Scientist: A proline sits in a loop beside the strands that form this site on a minor capsid protein from Bacillales. The binder is a 93-residue minibinder.

The target sequence is MPSDFIDDMANHLEAKFTLFDSFSVDVLPEDLNAITIRRTPAAPLERYLDDSRDWIIAFQILVKHQNQGQAIDTMNQLTIYLDELGPNAVTSADGSYQFIKSEIYTMPLLVEKDSRGSYIYSALFNATITKN

The starting binder is MTNVEVIEELVEELEQIFEDNPDLSKEEVVLMLVELIDEVVFKYRKNPEVKEQAANIKAVAIFYFYSSKDLAEFERKFVEKARELLEEFKRQQ

The predicted pose of the binder on its target:
């Protein structure tokens, strides 16, 4: 199966950290405690800006937890790690790209406290990859 | 323009996108919102207060894009939260 960057990043983060849950892709589960990773909507022509063959993939991580301190601590842990992540840290499962870097786009933000009392934090990131 | 004036204008322009495009899907509208927000984030990249606030508005747009069933619900939830962020920003200035 061709790899997808979002799946590869989720697998990488799960291998790097002992998280309270595994990543869900795209859909934030109804569970009280959950972690989600997904691409954000973005304009398609990122490559044009600097004539490089690099592609920028924008993605979001959501951390939902009934304990606010746990939600914050988990999101900060991921944010600090992803802001300094350098070349080849994430392995493309099918070899279709080379990971160059990731960086934070916005600091963690509490976007909602849901009706069941869970705290939902969001952070946005940009990853740069080179297609093989 | 002051920091507040920049963010207030951004929120007004984002609201106008919904008003101008009632026949588009929420998927089409969110791309227009993100494009406008990214322009502000880039233009004000050397002004952390404005850059950060615009990026926060983007995070909220993406969150409610995914959590809303249709364009009307997306508009209502996003605009309400964006206005809350603007009012909080005004108090911090």
């Amino acid at each position: 199966m061709p790899s997808d960057f979002i799946d590869d990043m989720a697998n990488h983060l799960e291998a790097k950290f002992t998280l309270f849950d595994s990543f869900s892709v795209d859909v934030l589960p109804e569970d009280l405690n959950a972690i989600t990773i997904r691409r954000t909507p973005a304009a398609p022509l990122e490559r044009y800006l600097d004539d490089s063959r690099d592609w920028i993939i924008a993605f979001q991580i959501l951390v939902k937890h009934q304990n606010q301190g746990q939600a914050i601590d988990t999101m900060n842990q991921l944010t600090i790690y992803l802001d300094e992540l350098g070349p080849n840290a994430v392995t493309s499962a099918d070899g279709s790209y080379q990971f160059i870097k990731s960086e934070i786009y916005t600091m963690p933000l509490l976007v909602e406290k849901d009706s069941r009392g869970s705290y939902i934090y969001s952070a946005l990131f940009n990853a740069t990859i080179t297609k093989n | 323009m002051t920091n507040v004036e920049v963010i207030e204008e951004l929120v007004e322009e984002l609201e106008q996108i919904f008003e101008d495009n009632p026949d588009l899907s929420k998927e089409e509208v969110v791309l227009m919102l993100v494009e406008l927000i990214d322009e502000v984030v880039f233009k004000y990249r050397k002004n952390p207060e404005v850059k950060e606030q615009a990026a926060n508005i983007k995070a909220v747009a993406i969150f409610y894009f995914y959590s809303s069933k249709d364009l009307a619900e997306f508009e209502r939830k996003f605009v309400e939260k964006a206005r809350e962020l603007l009012e909080e920003f005004k108090r911090q200035q």

How do they meet?

Colleague: Binder helices 2 and 3 lie against that proline, target Pro41, and against strand residues including Tyr105 and Leu124. Binder Phe63 packs among target Leu62, Val111, Glu112 and Ile120. Every structure and outcome here is computed, with no experiment behind it. Each trial is compared with the template, the best design so far.

Scientist: Does A59I, in helix 3, improve affinity?

Colleague: Yes, predicted affinity improves, and this becomes the template. Binder Ala59 reaches only target Leu124, while isoleucine also meets Thr106, Leu109 and Ser122. The branched hydrophobic side chain probably fills space over the strands that alanine leaves empty.

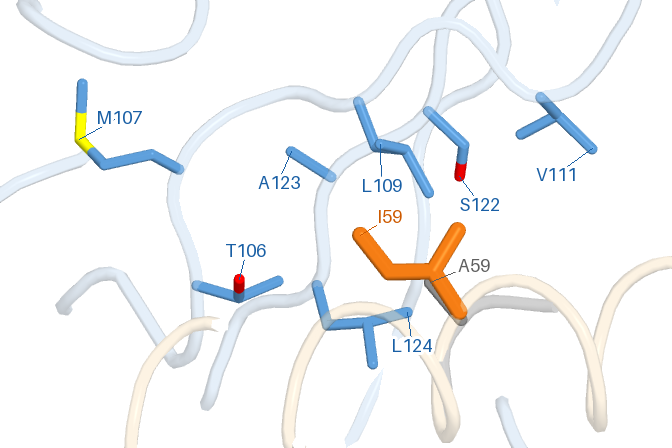
A59I, with the old side chain gray, the new one orange, and target residues including Thr106, Leu109, Ser122 and Leu124 blue. These views use one predicted model apiece and draw its polar contacts as dashes; the discussion ignores those that don't recur across predictions.

Scientist: Is I59P likely to hurt the interaction?

Colleague: Yes, it is predicted to hurt badly, so Ile59 stays. Proline keeps target Thr106 and Leu124 but loses Leu109 and Ser122, and binder Lys81 loses its hydrogen bond to the backbone of target Val111. Lacking an amide hydrogen, proline may also distort helix 3.

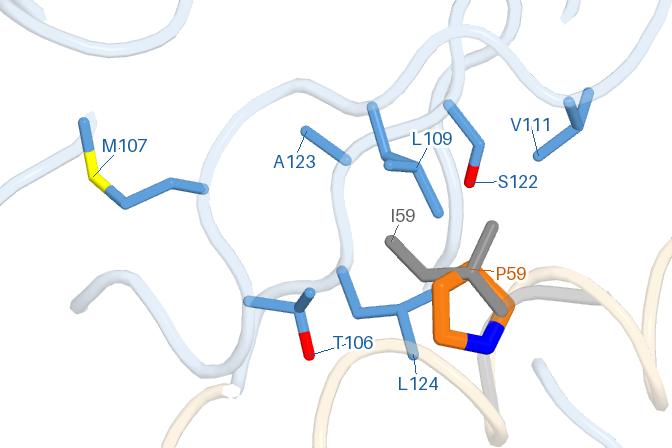
I59P beside target Thr106, Leu109, Ser122 and Leu124.

Scientist: What does I62S, in the same helix, do to recognition?

Colleague: Modelled recognition improves, and Ser62 joins the template. Binder Ile62 rests against target Thr40, Pro41 and Leu124. Serine keeps Pro41 and forms a hydrogen bond to target Gln60. A small polar side chain may suit this partly polar spot better than a bulky hydrocarbon.

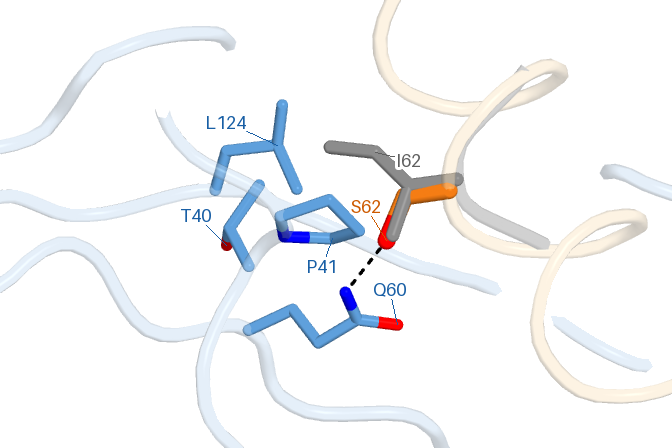
I62S among target Thr40, Pro41, Gln60 and Leu124.

Scientist: Does the V34Y variant, changed in helix 2, bind less or more avidly?

Colleague: Less avidly, by prediction, so Val34 stays. The valine only grazes target Pro41 and Ala42. Tyrosine settles against Thr40 and Pro41, but the bond from binder Ser62 to target Gln60 disappears. The ring may crowd the loop.

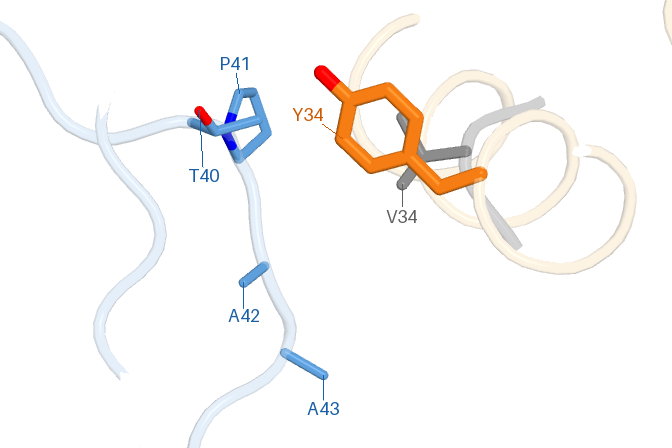
V34Y beside target Thr40, Pro41, Ala42 and Ala43.

Scientist: Were the binder to carry F65L and K81V, how would it fare?

Colleague: It is expected to fare far worse, and neither is kept. In helix 3, Leu65 touches target Pro41 as phenylalanine does. In helix 4, Val81 gives up lysine's hydrogen bond to the backbone of target Val111. Binder Ser62 also loses its bond to target Gln60. Those losses may matter, but this trial cannot separate the mutations.

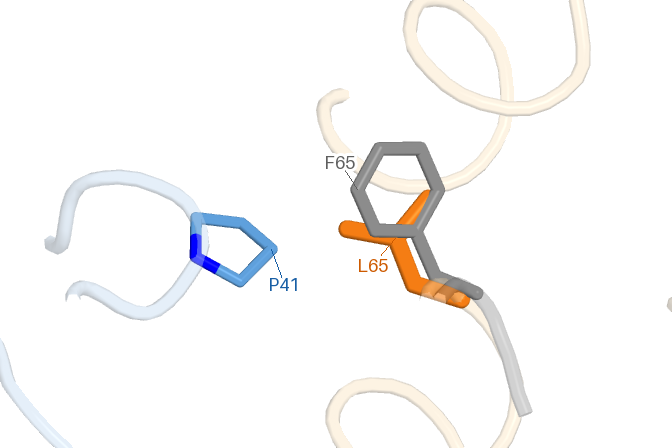
F65L next to target Pro41.

Scientist: Does A55H, in helix 3, raise affinity?

Colleague: No, predicted affinity drops sharply, and the template stands. Alanine and histidine both contact target Tyr105 and Thr106, so the contacts don't explain it. Perhaps there is too little room for a ring.

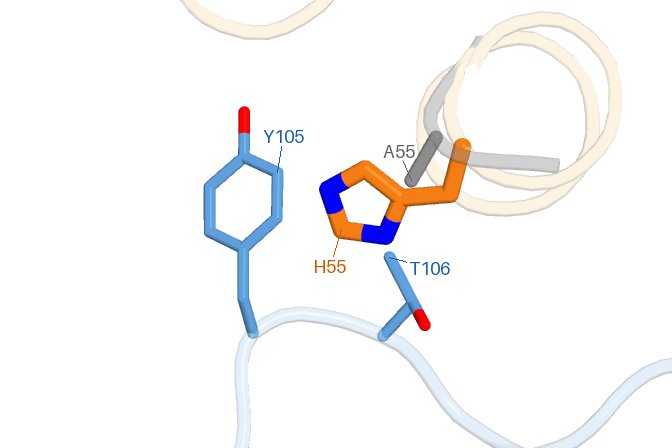
A55H beside target Tyr105 and Thr106.

Scientist: Are A55G and S67E together likely to hurt the interaction?

Colleague: No, they are predicted to help, and both enter the template. Gly55 gives up alanine's packing against target Tyr105 and Thr106, only brushing the surface. Further along helix 3, Ser67 has no steady partner, whereas Glu67 forms a salt bridge with target Arg38 and touches Leu28. Binder Phe63 also gains target Leu28, though Ser62 loses its hydrogen bond. Charge pairing is a plausible reason, but neither mutation is tested alone.

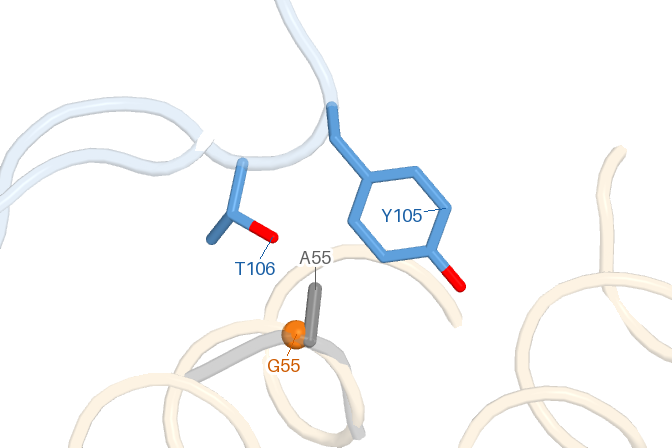
A55G beside target Tyr105 and Thr106.

Scientist: How does G55L affect recognition?

Colleague: Computed recognition suffers, so Gly55 stays. Leucine restores packing against target Tyr105 and Thr106, while binder Val34 loses contact with target Pro41. Taken with histidine, this suggests that bulk here keeps the helix from seating well.

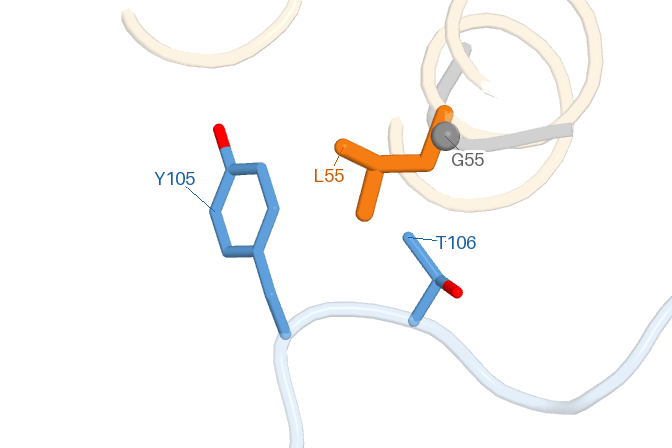
G55L beside target Tyr105 and Thr106.

Scientist: Does Y66A, in helix 3, make binding less or more avid?

Colleague: It is predicted to be about equally avid, and the template keeps Tyr66. Alanine still touches target Arg38 but cannot make tyrosine's hydrogen bond to the Arg39 backbone. Binder Phe63 also loses target Leu28. The ring and its bond appear dispensable here.

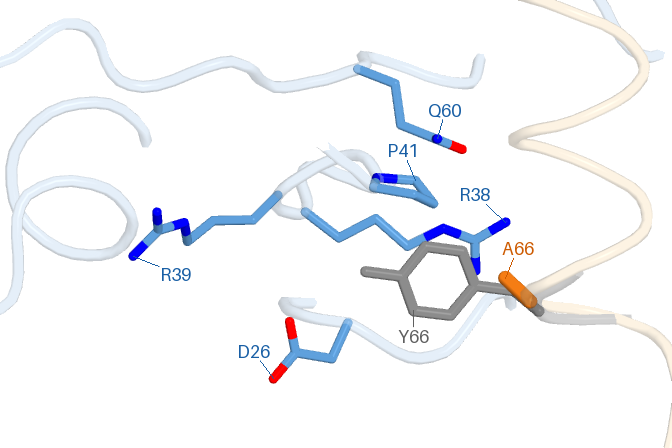
Y66A near target Arg38, Arg39 and Pro41.

Scientist: How would the binder fare with F65R and Y66H?

Colleague: Worse, by prediction, so both are set aside. Binder Arg65 still meets target Pro41, and His66 keeps target Arg38 without bonding to Arg39. Binder Phe63 and Glu67 lose target Leu28, although helix 2 picks up new loop contacts. Since position 66 tolerates alanine, a charge against the proline is a reasonable suspect, though unproven.

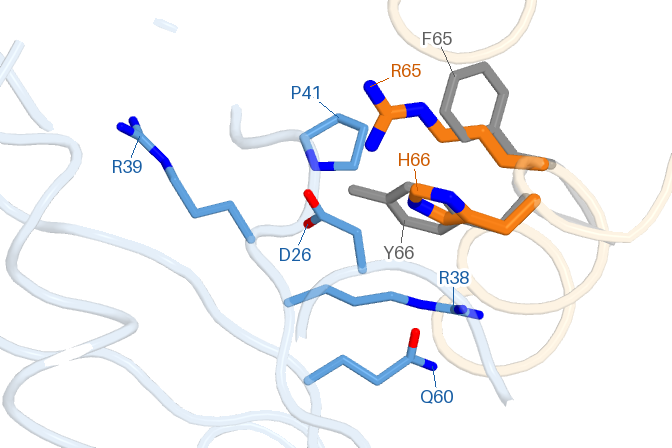
Y66H and F65R near target Arg38, Arg39 and Pro41.

Scientist: Do I59S and L71K improve affinity?

Colleague: No, predicted affinity is steady, and the template is unchanged. Ser59 keeps target Leu124 and trades isoleucine's other packing for hydrogen bonds, to target Ser122 and, through its own backbone, to Gln60. Binder Gly55 and Ser62 gain bonds to target Thr106 and Gln60 respectively. These may offset the lost packing. Binder position 71, in helix 4, makes no lasting contact either way.

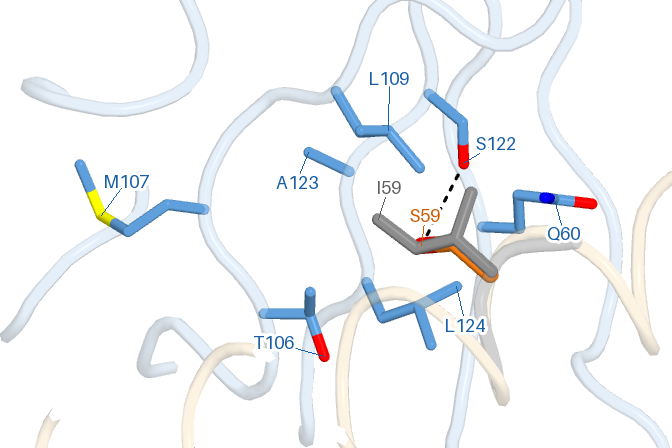
I59S among target Gln60, Thr106, Ser122 and Leu124.

Scientist: Are D38L and F65W likely to harm the interaction?

Colleague: Yes, harm is predicted, and neither carries forward. In helix 2, binder Leu38 replaces aspartate's hydrogen bond to target Tyr105 with nonpolar contact. Binder Trp65 stays on target Pro41, while Val34 slips off it. Either the missing bond or the larger ring could be responsible.

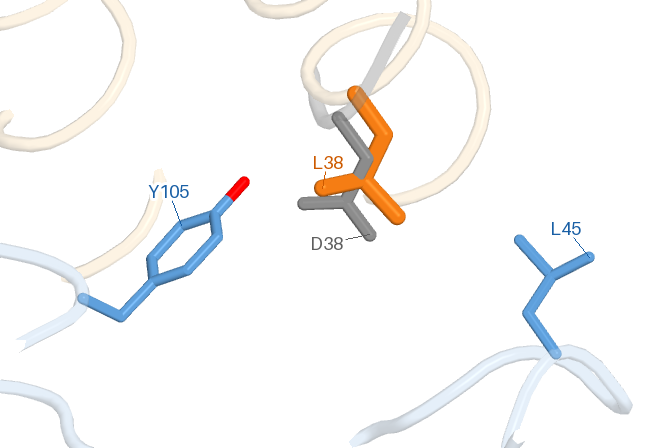
D38L near target Leu45 and Tyr105.

Scientist: What effect do F65V and Y66F have on recognition?

Colleague: Modelled recognition looks essentially the same, so the template holds. Binder Val65 scarcely reaches target Pro41. Phe66, lacking the hydroxyl, loses the bond to target Arg39 but lies against both Arg38 and Pro41. One ring may be covering for the other.

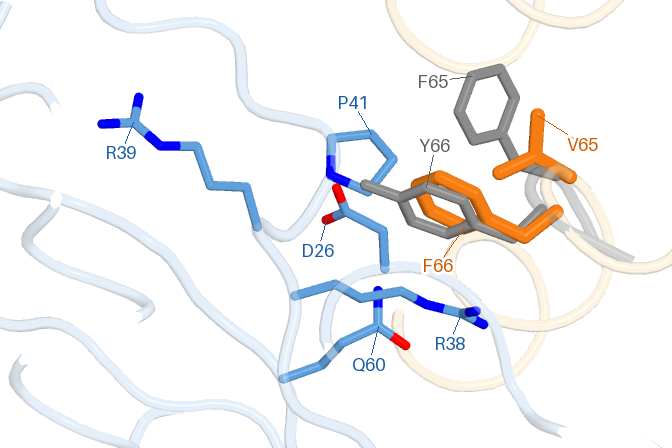
Y66F and F65V near target Arg38, Arg39 and Pro41.

Scientist: Does the S62T variant bind less or more avidly?

Colleague: About equally, as computed, and Ser62 stays. In this template the serine only skims target Thr40, Pro41 and Gln60. Threonine packs against the first two and hydrogen-bonds to the third, while binder Val34 loses target Pro41. The extra methyl seems to fit without net benefit.

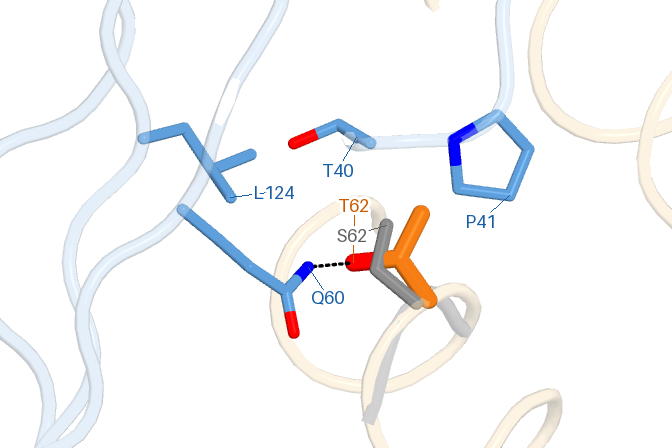
S62T among target Thr40, Pro41, Gln60 and Leu124.

Scientist: Were the binder to carry S62E and E67L, how would it compare?

Colleague: The prediction is far worse, and neither is kept. Glu62 presses against target Thr40, Pro41 and Leu124, none of which can balance its charge. Leu67 loses both the salt bridge to target Arg38 and the contact with Leu28. Binder Val34, Phe63 and Leu85 lose packing too. Burying one charge and unpairing another could both be costly.

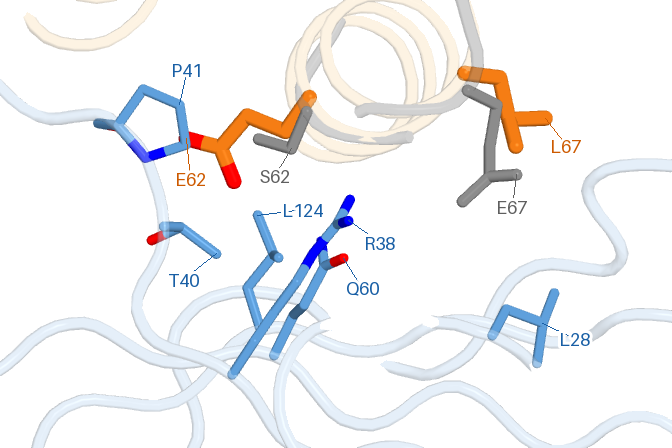
S62E and E67L with target Leu28, Arg38, Thr40, Pro41 and Leu124.

Scientist: Does N56K, in helix 3, improve affinity?

Colleague: No, expected affinity is steady, so Asn56 remains. Both side chains lie against target Leu109, and lysine's charge finds no partner.

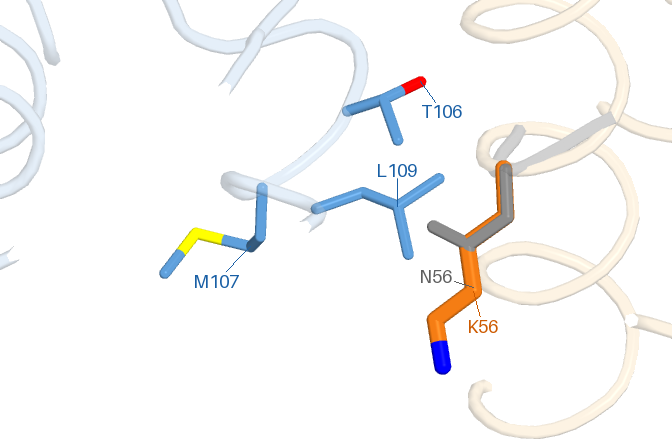
N56K near target Thr106, Met107 and Leu109.

Scientist: Is N56H likely to hurt the interaction?

Colleague: No, the predicted interaction stays about the same, as does the template. Histidine keeps target Leu109 and adds a hydrogen bond to the Met107 backbone. That bond may merely replace one to water.

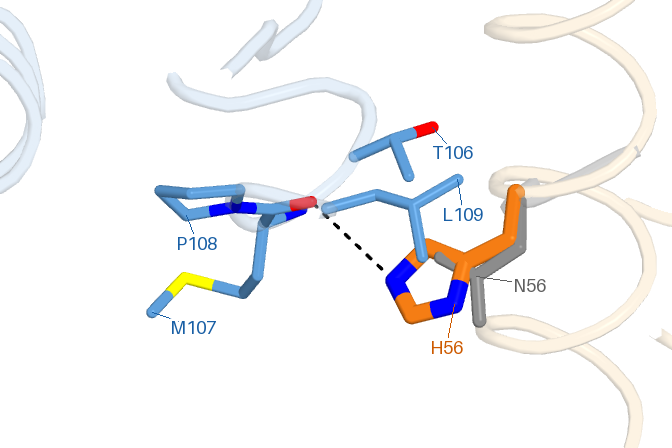
N56H near target Met107, Pro108 and Leu109.

Scientist: How do I59D and Y66E affect recognition?

Colleague: Predicted recognition suffers, and both are left out. Asp59 hydrogen-bonds to target Gln60, Thr106 and Ser122 but loses Leu109. Glu66 touches target Arg38 without tyrosine's bond to Arg39. Binder Phe63 and Leu85 also lose packing. Stripping water from the aspartate may cost more than its bonds repay, although Glu66 could contribute.

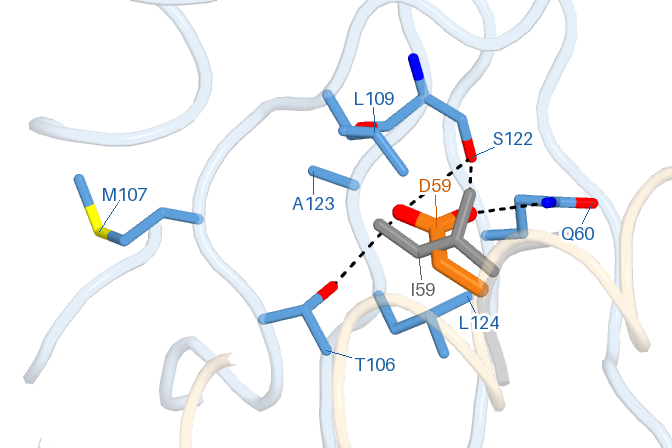
I59D among target Gln60, Thr106, Leu109, Ser122 and Leu124.

Scientist: Which design ranks best overall?

Colleague: The one carrying A55G, A59I, I62S and S67E. It is predicted to be far better than the start, with a confidently modelled interface.

Its sequence is MTNVEVIEELVEELEQIFEDNPDLSKEEVVLMLVELIDEVVFKYRKNPEVKEQAGNIKIVASFYFYESKDLAEFERKFVEKARELLEEFKRQQ

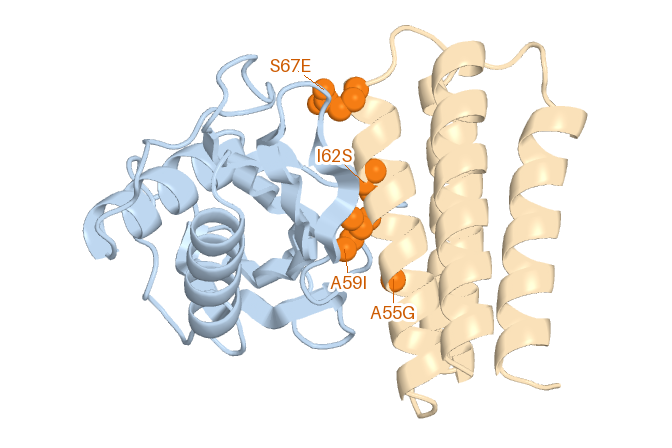
The whole final complex, with the target pale blue, the binder pale orange, and side chains that differ from the start as orange spheres.

Scientist: What does this target want from a binder?

Colleague: The predictions favor a helix 3 that sits close to the strands. That means a tiny residue at binder position 55, isoleucine at 59 over target Leu109 and Leu124, and serine or threonine at 62. Serine at 59 comes out level in one paired trial. They also favor glutamate at 67 facing target Arg38, although its gain is seen only alongside Gly55.

Around these, the best design keeps binder Phe63 in its largely hydrophobic patch, and Val30, Val34 and Phe65 against target Pro41. Binder Asp38, Tyr64 and Lys81 hydrogen-bond to target Tyr105, Glu112 and the Val111 backbone respectively. Binder positions 56 and 66 tolerate the single mutations tried.

The predictions disfavor bulk at binder positions 34 and 55, and proline at 59. With less certainty, because the mutations come in pairs, they also disfavor acids at 59 or 62, arginine or tryptophan at 65, and hydrophobic replacements for Asp38, Glu67 or Lys81.